User: The target is a ricin B lectin domain-containing protein from Kwoniella, a genus of yeasts, and the chain may be only one domain of it. Ricin B-type lectin domains are best known for binding sugars. The binder is a minibinder of 87 residues.
Target sequence: MIATVFLSLLPLLALGSSSTGPHRFHSRQSSASKIQPIPQDGQGESNLCVTVMGGQAVVGAKINIATCFEHSDQEGNDKTYLQDFACSEDNTGGLLNIALQSAPHLCIDRGSDDSPEGSGLELQECINPPVPAQLWNYQNQQIISHIGDIDRCLDVQEDSGRYLKEGEPYASEKFLQTWTCVEGNTNQMWKLTPAQ
Starting binder sequence: ELTKEEIIEKTREFMEELLEEMKKKGAEQDVKQIENFLAFLKEMGDWTKEQVISIVSFFLYRLIKIARKYGLKELEERVKKFLKEIK

Predicted structure:
Amino acid sequence: MIATVFLSLLPLLALGSSSTGPHRFHSRQSSASKIQPIPQDGQGESNLCVTVMGGQAVVGAKINIATCFEHSDQEGNDKTYLQDFACSEDNTGGLLNIALQSAPHLCIDRGSDDSPEGSGLELQECINPPVPAQLWNYQNQQIISHIGDIDRCLDVQEDSGRYLKEGEPYASEKFLQTWTCVEGNTNQMWKLTPAQ
Amino acid sequence: ELTKEEIIEKTREFMEELLEEMKKKGAEQDVKQIENFLAFLKEMGDWTKEQVISIVSFFLYRLIKIARKYGLKELEERVKKFLKEIK
Repeated sequence: MIATVFLSLLPLLALGSSSTGPHRFHSRQSSASKIQPIPQDGQGESNLCVTVMGGQAVVGAKINIATCFEHSDQEGNDKTYLQDFACSEDNTGGLLNIALQSAPHLCIDRGSDDSPEGSGLELQECINPPVPAQLWNYQNQQIISHIGDIDRCLDVQEDSGRYLKEGEPYASEKFLQTWTCVEGNTNQMWKLTPAQ
Repeated sequence: ELTKEEIIEKTREFMEELLEEMKKKGAEQDVKQIENFLAFLKEMGDWTKEQVISIVSFFLYRLIKIARKYGLKELEERVKKFLKEIK
């Protein structure tokens, strides 16, 4: 039966309309990536991921580095979404918010311009139009935010180690911080690995 | 003193001037970055002046860094002066 041709106009228009909406203010694809530190010499492949801590995607959640999660067939046990960010290698050189793929109203936030080196990162509501605290430039494997004339990079706090806060479902393996960008600093080098 | 539209337009002019220099030097990563900034700048028409200044300041600091990287001192100083004027 070919008579359903005209039925498709409304669904097609609805589908087309939805693709032009809420992502207007940043140049990201809808695909998701893990944000992973690049391993140093003598270490195997990194199984570490930038992670929303605390087991749920909520405003104010700390963002540190945990072991990359495996998918679980049991619903409620799959925490991989806390490591899936709306960014990709195709965003290289671009300016973007880094939102959670499954919660795109929540963005990685470096805090105020008054924050000192070593300040942690939090998940916060995405601000529209965007503000500098939530804008990142992925270039030369660094993830860079700007404070005045200083470039601040996403940085692995080298001297941090495994920490499991009482009552939390998983440990941070390393703390994540902002730090003055130094080209080639291995604590500031990241790969964006397509999420499965 | 400066209007939102004047700020956006002057920022675009600096971006295009630096873009031309980066093309001449074959600095492909910097070319891509400035082109992405230009695309982003086009989206600011409905923003408030305060919102524009906040993000334009971010662009201008990046342009200063690029100009400095390639020894473009006159352009660097003009961008610094503009940044001071809008803040």
Where on the target does the binder sit?

Reply: Mostly on loops. The site takes in T92 to L95, P129 to P132, L135, and H146 to D151, plus N137 and Q139 on strands and R24 and F25 on a helix. It is a mix of greasy residues, glycines, and a few charges. The binder covers it with helices 2 and 3. In the starting model, binder F37, F58 and F59 pack on target L95, W47 packs on P129 and P130, E43 pairs with R24, and R62 and K65 pair with D151. All of this, poses and changes in binding alike, is a computer model's prediction; none of it has been observed in an experiment.

User: Y61 is on helix 3 and packs on target H146, G148 and D149. Is the Y61D variant a stronger binder?

Reply: No, it's predicted to be a much weaker one, so Y61 stays. The model finds no pose for D61 that can be trusted, so there are no new contacts to read. A likely reason is charge: the mutation puts a negative side chain near target D149 and D151, which are negative too.

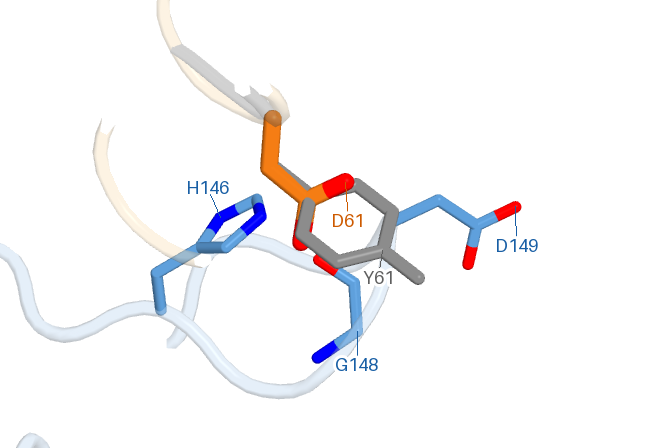
Close-up of Y61D, laid onto the earlier design's pose, with the old side chain in gray, the new one in orange, and target H146, G148 and D149 in blue. These views use one predicted model apiece and draw its polar contacts as dashes; some don't hold up in repeat predictions, and the text doesn't count them.

User: Next is I55M, also on helix 3. I55 packs on target V131 and P132. Does the mutation weaken or strengthen the association with the target?

Reply: Strengthens it, by the model's estimate, and M55 joins the working design. M55 now packs on target L135. Elsewhere R62 gains packing on H146, while Q33 loses its H-bond to N137. Methionine is long, flexible and nonpolar, which probably suits this greasy patch.

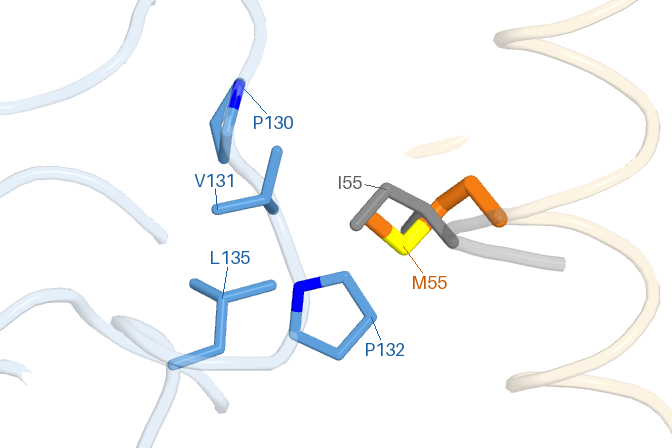
Close-up of I55M with target P130, V131, P132 and L135.

User: G45 lies near the end of helix 2 and has no steady contact with the target. After G45P, how well does this design bind?

Reply: Probably better than before, so P45 is carried forward. It has no steady contact with the target either, so the contacts don't explain the gain. Proline is stiffer than glycine and may steady the binder's own chain here, but that is only a guess.

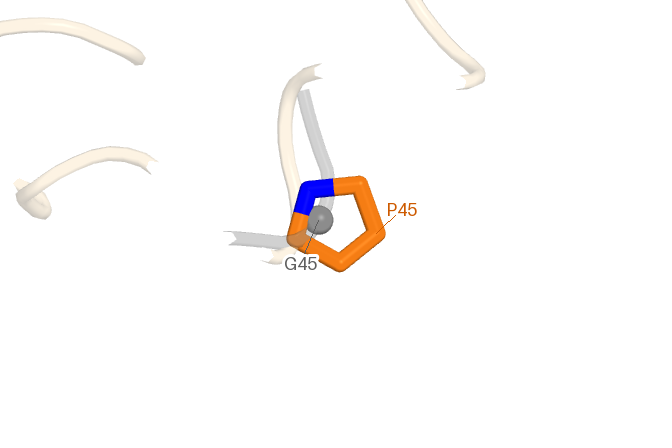
Close-up of G45P, where no target residue is close enough to be drawn.

User: Hey, F59Y on helix 3: good idea or bad idea for binding? F59 only grazes target L95.

Reply: Bad idea; predicted binding drops, and F59 is kept. Y59 grazes L95 just as F59 did, but neighbors lose out: N36 loses its H-bond to the backbone of L95, and F40 loses its packing on L95 and L135. The added hydroxyl may be unwelcome beside such a greasy residue.

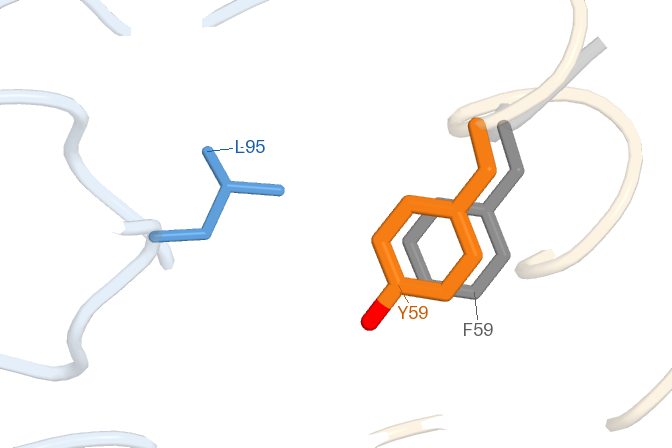
Close-up of F59Y with target L95.

User: I would like to ask whether F37I is bad news for binding. F37, on helix 2, packs on target L95.

Reply: No, it's good news: the model expects tighter binding, and I37 enters the working design. I37 still packs on L95, so the contact list doesn't show where the gain comes from. Perhaps the smaller, still greasy side chain simply fits better.

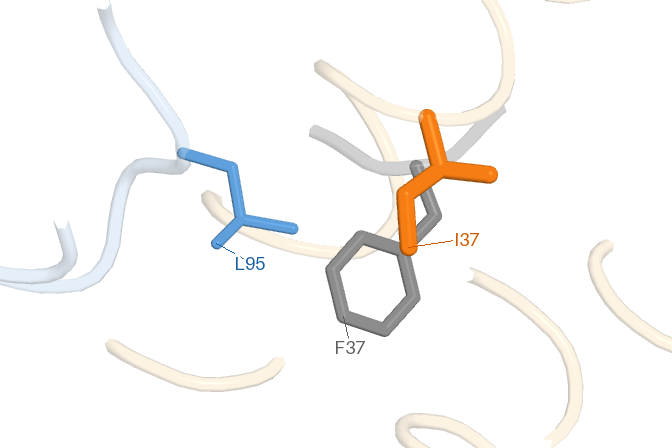
Close-up of F37I with target L95.

User: Then what about going smaller still? I37 packs on target L95. Is the I37V variant a stronger binder?

Reply: No, it's predicted to be weaker, and I37 stays. V37 has no steady contact with the target. Q33 gains packing on G93 and an H-bond to Q139, and E43 gains packing on F25, but R62 loses its salt bridge with D151. Valine is one carbon shorter than isoleucine, which may leave it short of L95.

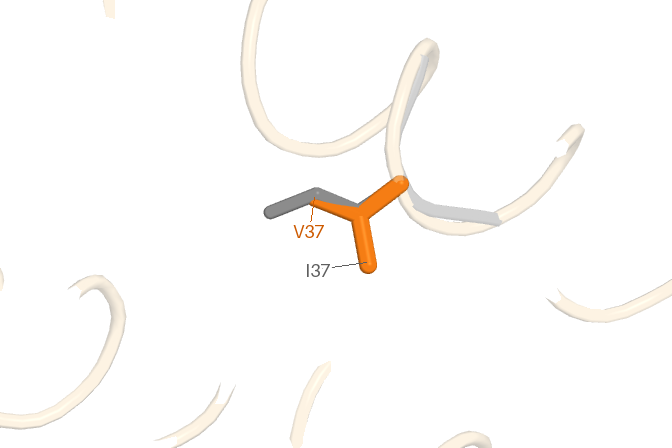
Close-up of I37V, with the old binder laid onto the new pose and no target residue close enough to be drawn.

User: Back to position 61, where Y61 packs on target G148 and D149 in the working design. Does Y61R weaken or strengthen the association?

Reply: Weakens it, according to the model, so Y61 remains. R61 merely brushes G148, and no salt bridge with D149 appears, although the charges are opposite. The likely cost is the tyrosine's packing, which arginine doesn't replace.

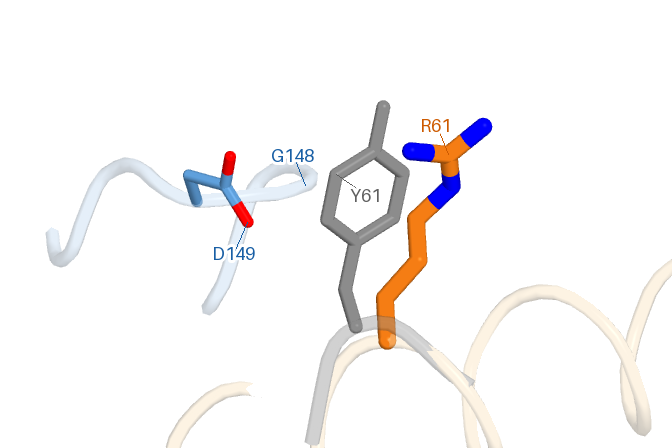
Close-up of Y61R with target G148 and D149.

User: R62, next door on helix 3, looks busy: it packs on and H-bonds to target H146, H-bonds to the backbone of G148, and forms a salt bridge with D151. After R62I, how well does the design bind?

Reply: Probably better than before, and I62 is carried forward. I62 packs on L95 and H146. K65 now H-bonds to the backbone of G148 instead of D149, R68 gains a salt bridge with D149, and K32 gains an H-bond to the backbone of T92. Q29 loses an H-bond to Q139, and I37 loses its packing on L95. Greasy packing by I62 may be worth more here than the arginine's polar contacts, which cost water to form.

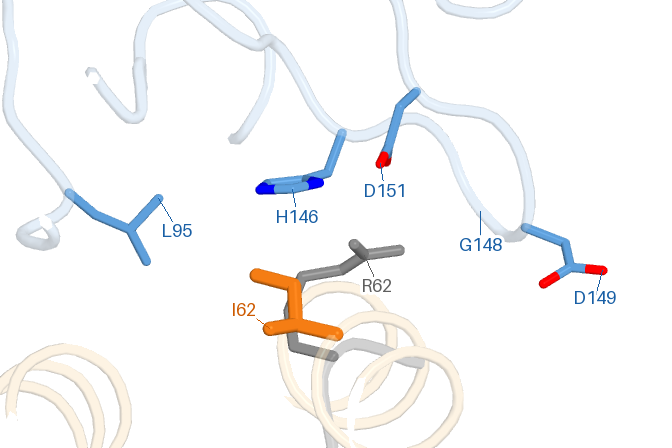
Close-up of R62I with target L95, H146, G148, D149 and D151.

User: Hey, F58Y: good idea or bad idea? F58, on helix 3, packs on target L95, P132, L135 and H146.

Reply: Bad idea; the model has binding fall, and F58 stays. Y58 packs on the same four residues. E43 gains an H-bond to H23, while R68 loses its salt bridge with D149. A likely reason is that the new hydroxyl sits in a mostly greasy pocket.

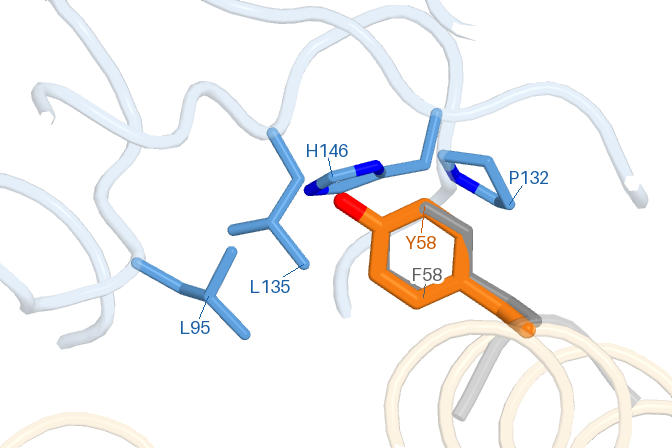
Close-up of F58Y with target L95, P132, L135 and H146.

User: If you don't mind, is N36S bad news for binding? N36, on helix 2, packs on target G94 and H-bonds to the backbone of L95.

Reply: No, it's good news, at least as predicted, and S36 joins the working design. The contacts don't explain it: S36 only skims L95, K32 loses its H-bond to the backbone of T92, F40 its packing on F25, and F58 its packing on L95. Serine's smaller size may suit a spot beside glycines.

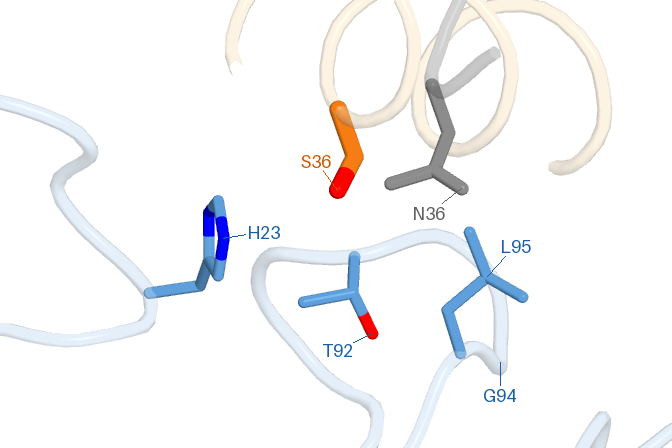
Close-up of N36S with target H23, T92, G94 and L95.

User: Q33, on helix 2, lightly touches target G93, G94, L95, N137 and Q139. Is the Q33F variant a stronger binder?

Reply: No, the prediction is weaker binding, and Q33 is kept. That comes despite new contacts: F33 packs on L95, N137 and H146, and its backbone H-bonds to that of G93. F40 regains F25, and F58 regains L95 but loses L135. The large, rigid ring may fit poorly here.

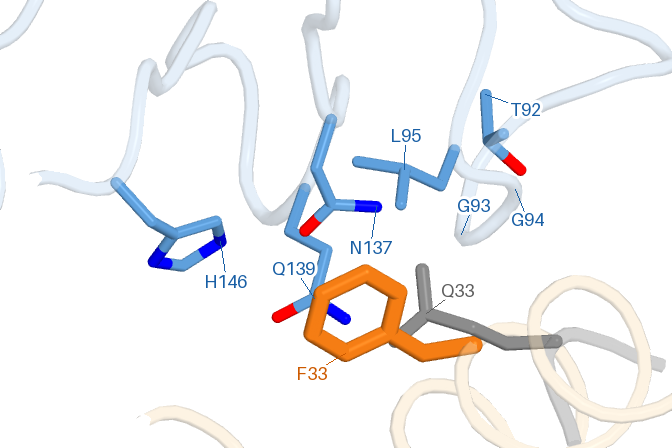
Close-up of Q33F with target T92, G93, G94, L95, N137, Q139 and H146.

User: Now two mutations at once, Q33L and Y61R. Q33 has those same light touches, and Y61 packs on target G148 and D149. Do they weaken or strengthen the association?

Reply: Together they strengthen it, the model predicts, and both are carried forward. L33 packs on L95 and H146, with a backbone-to-backbone H-bond to G93, while R61 has no steady contact. Q29's backbone gains an H-bond to Q139, F40 packs on F25, and F58 trades L135 for I147. L33's greasy packing may drive the gain, but Q33L was not tried alone, and Y61R alone was predicted to hurt when R62 was still present. The credit can't be divided.

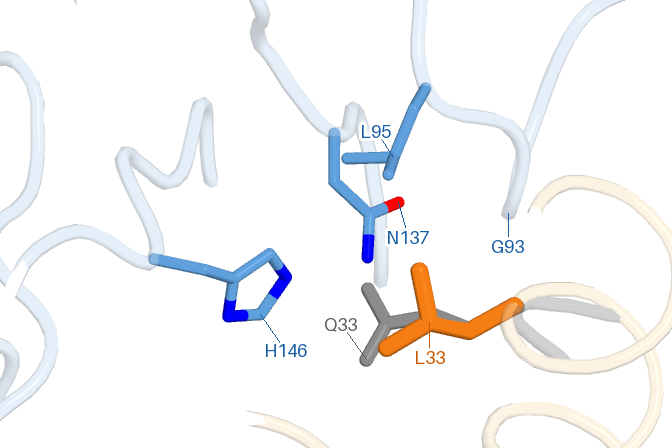
Close-up of Q33L, with the old binder laid onto the new pose and target G93, L95, N137 and H146.

User: D46, at the end of helix 2, has no steady contact with the target. After D46S, how well does the design bind?

Reply: Probably about as well as before, so the working design keeps D46. S46 makes no steady contact either, which fits a position that matters little to the interface.

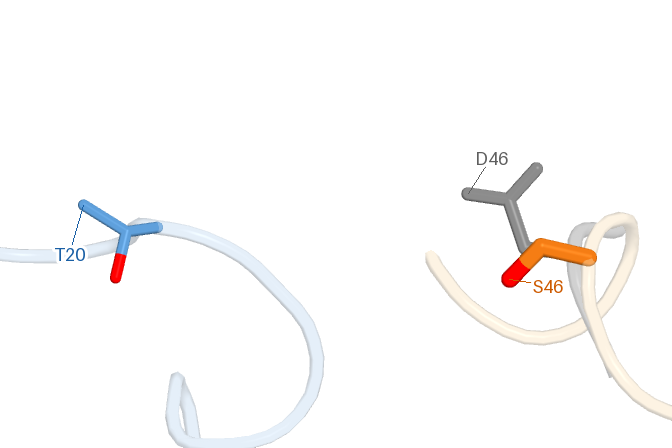
Close-up of D46S with target T20.

User: Hey, I62F: good or bad for binding? I62 packs on target H146.

Reply: Bad; a large drop is predicted, and I62 stays. F62 still packs on H146, but Q29's backbone loses its H-bond to Q139, M55 its packing on P130, and F58 its packing on I147. The bulkier ring may crowd its surroundings.

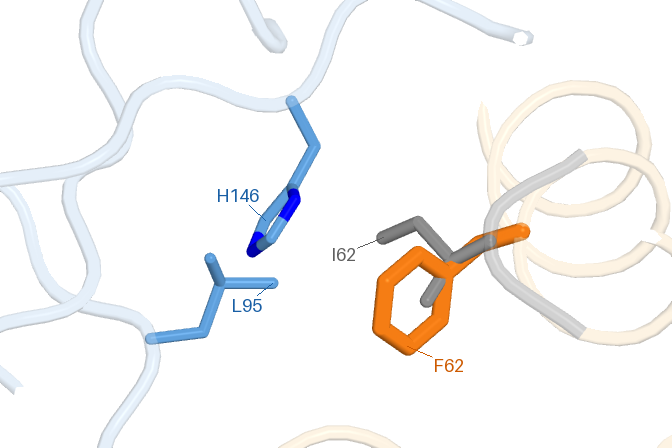
Close-up of I62F with target L95 and H146.

User: And would I62P be bad news? The old contact is the same, I62 on target H146.

Reply: Yes, bad news: predicted binding again falls a long way, and I62 is retained. P62 still packs on H146, but K65 loses its H-bond to the backbone of H146. Proline tends to disrupt a helix when placed within it, which is the likely trouble.

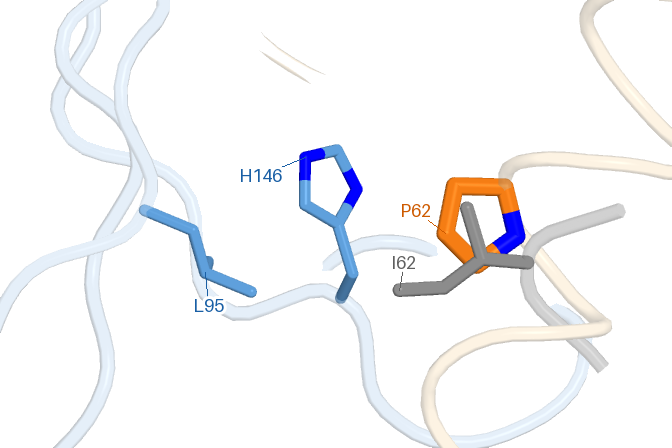
Close-up of I62P with target L95 and H146.

User: F40, on helix 2, packs on target F25, L95, P130 and L135. Is the F40I variant a stronger binder?

Reply: No, it's expected to bind about as well, and the working design keeps F40. I40 packs only on L95. Why losing the other three contacts costs nothing isn't clear from the model; both side chains are greasy, which may be enough.

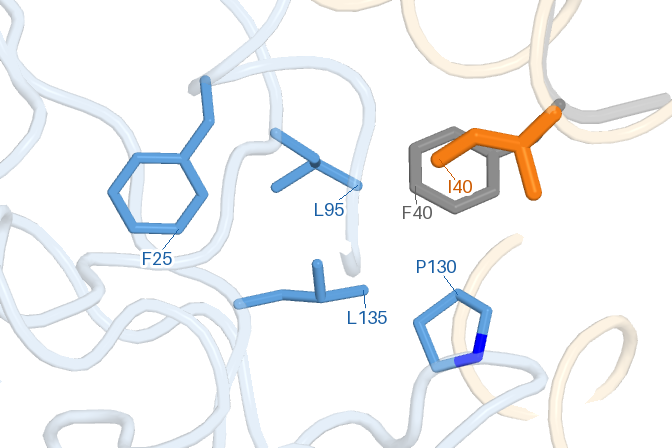
Close-up of F40I with target F25, L95, P130 and L135.

User: So which design comes out best?

Reply: The working design as it now stands, with Q33L, N36S, F37I, G45P, I55M, Y61R and R62I. It is predicted to bind far better than the starting binder.
Final binder sequence: ELTKEEIIEKTREFMEELLEEMKKKGAEQDVKLIESILAFLKEMPDWTKEQVISMVSFFLRILIKIARKYGLKELEERVKKFLKEIK

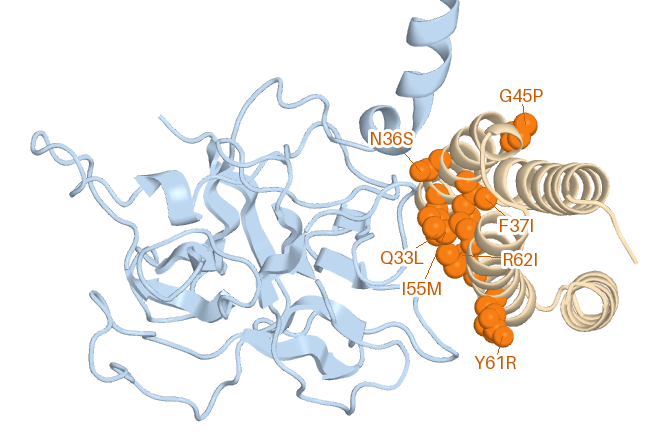
The whole final complex, with the target in pale blue, the binder in pale orange, and the side chains that differ from the start as orange spheres.

User: What does this target want from a binder?

Reply: The predictions favor a greasy core on helices 2 and 3, facing target L95, P130 to P132, L135 and H146. Positions 58 and 59 want phenylalanine, since tyrosine loses at both. Position 55 favors methionine, and 62 favors isoleucine over arginine, phenylalanine or proline. Position 40 accepts phenylalanine or isoleucine.

Near the target's glycines, shape seems to matter. Position 36 favors small serine, and 37 favors isoleucine over phenylalanine or valine. Leucine looks good at 33, where phenylalanine does not, though it was only tried together with Y61R.

At the rim, E43 pairs with target R24 and K65 with D151, while W47 and Q51 pack on P129. These look worth keeping, but no mutation tested them.

Avoid a negative charge at 61, beside the target's aspartates; arginine there is predicted to help only in company with L33. Avoid proline inside helix 3, though it helps at 45, near the end of helix 2. And don't simply count contacts: R62I gives up several polar ones, and Q33F gains packing, yet the predictions favor the first and not the second.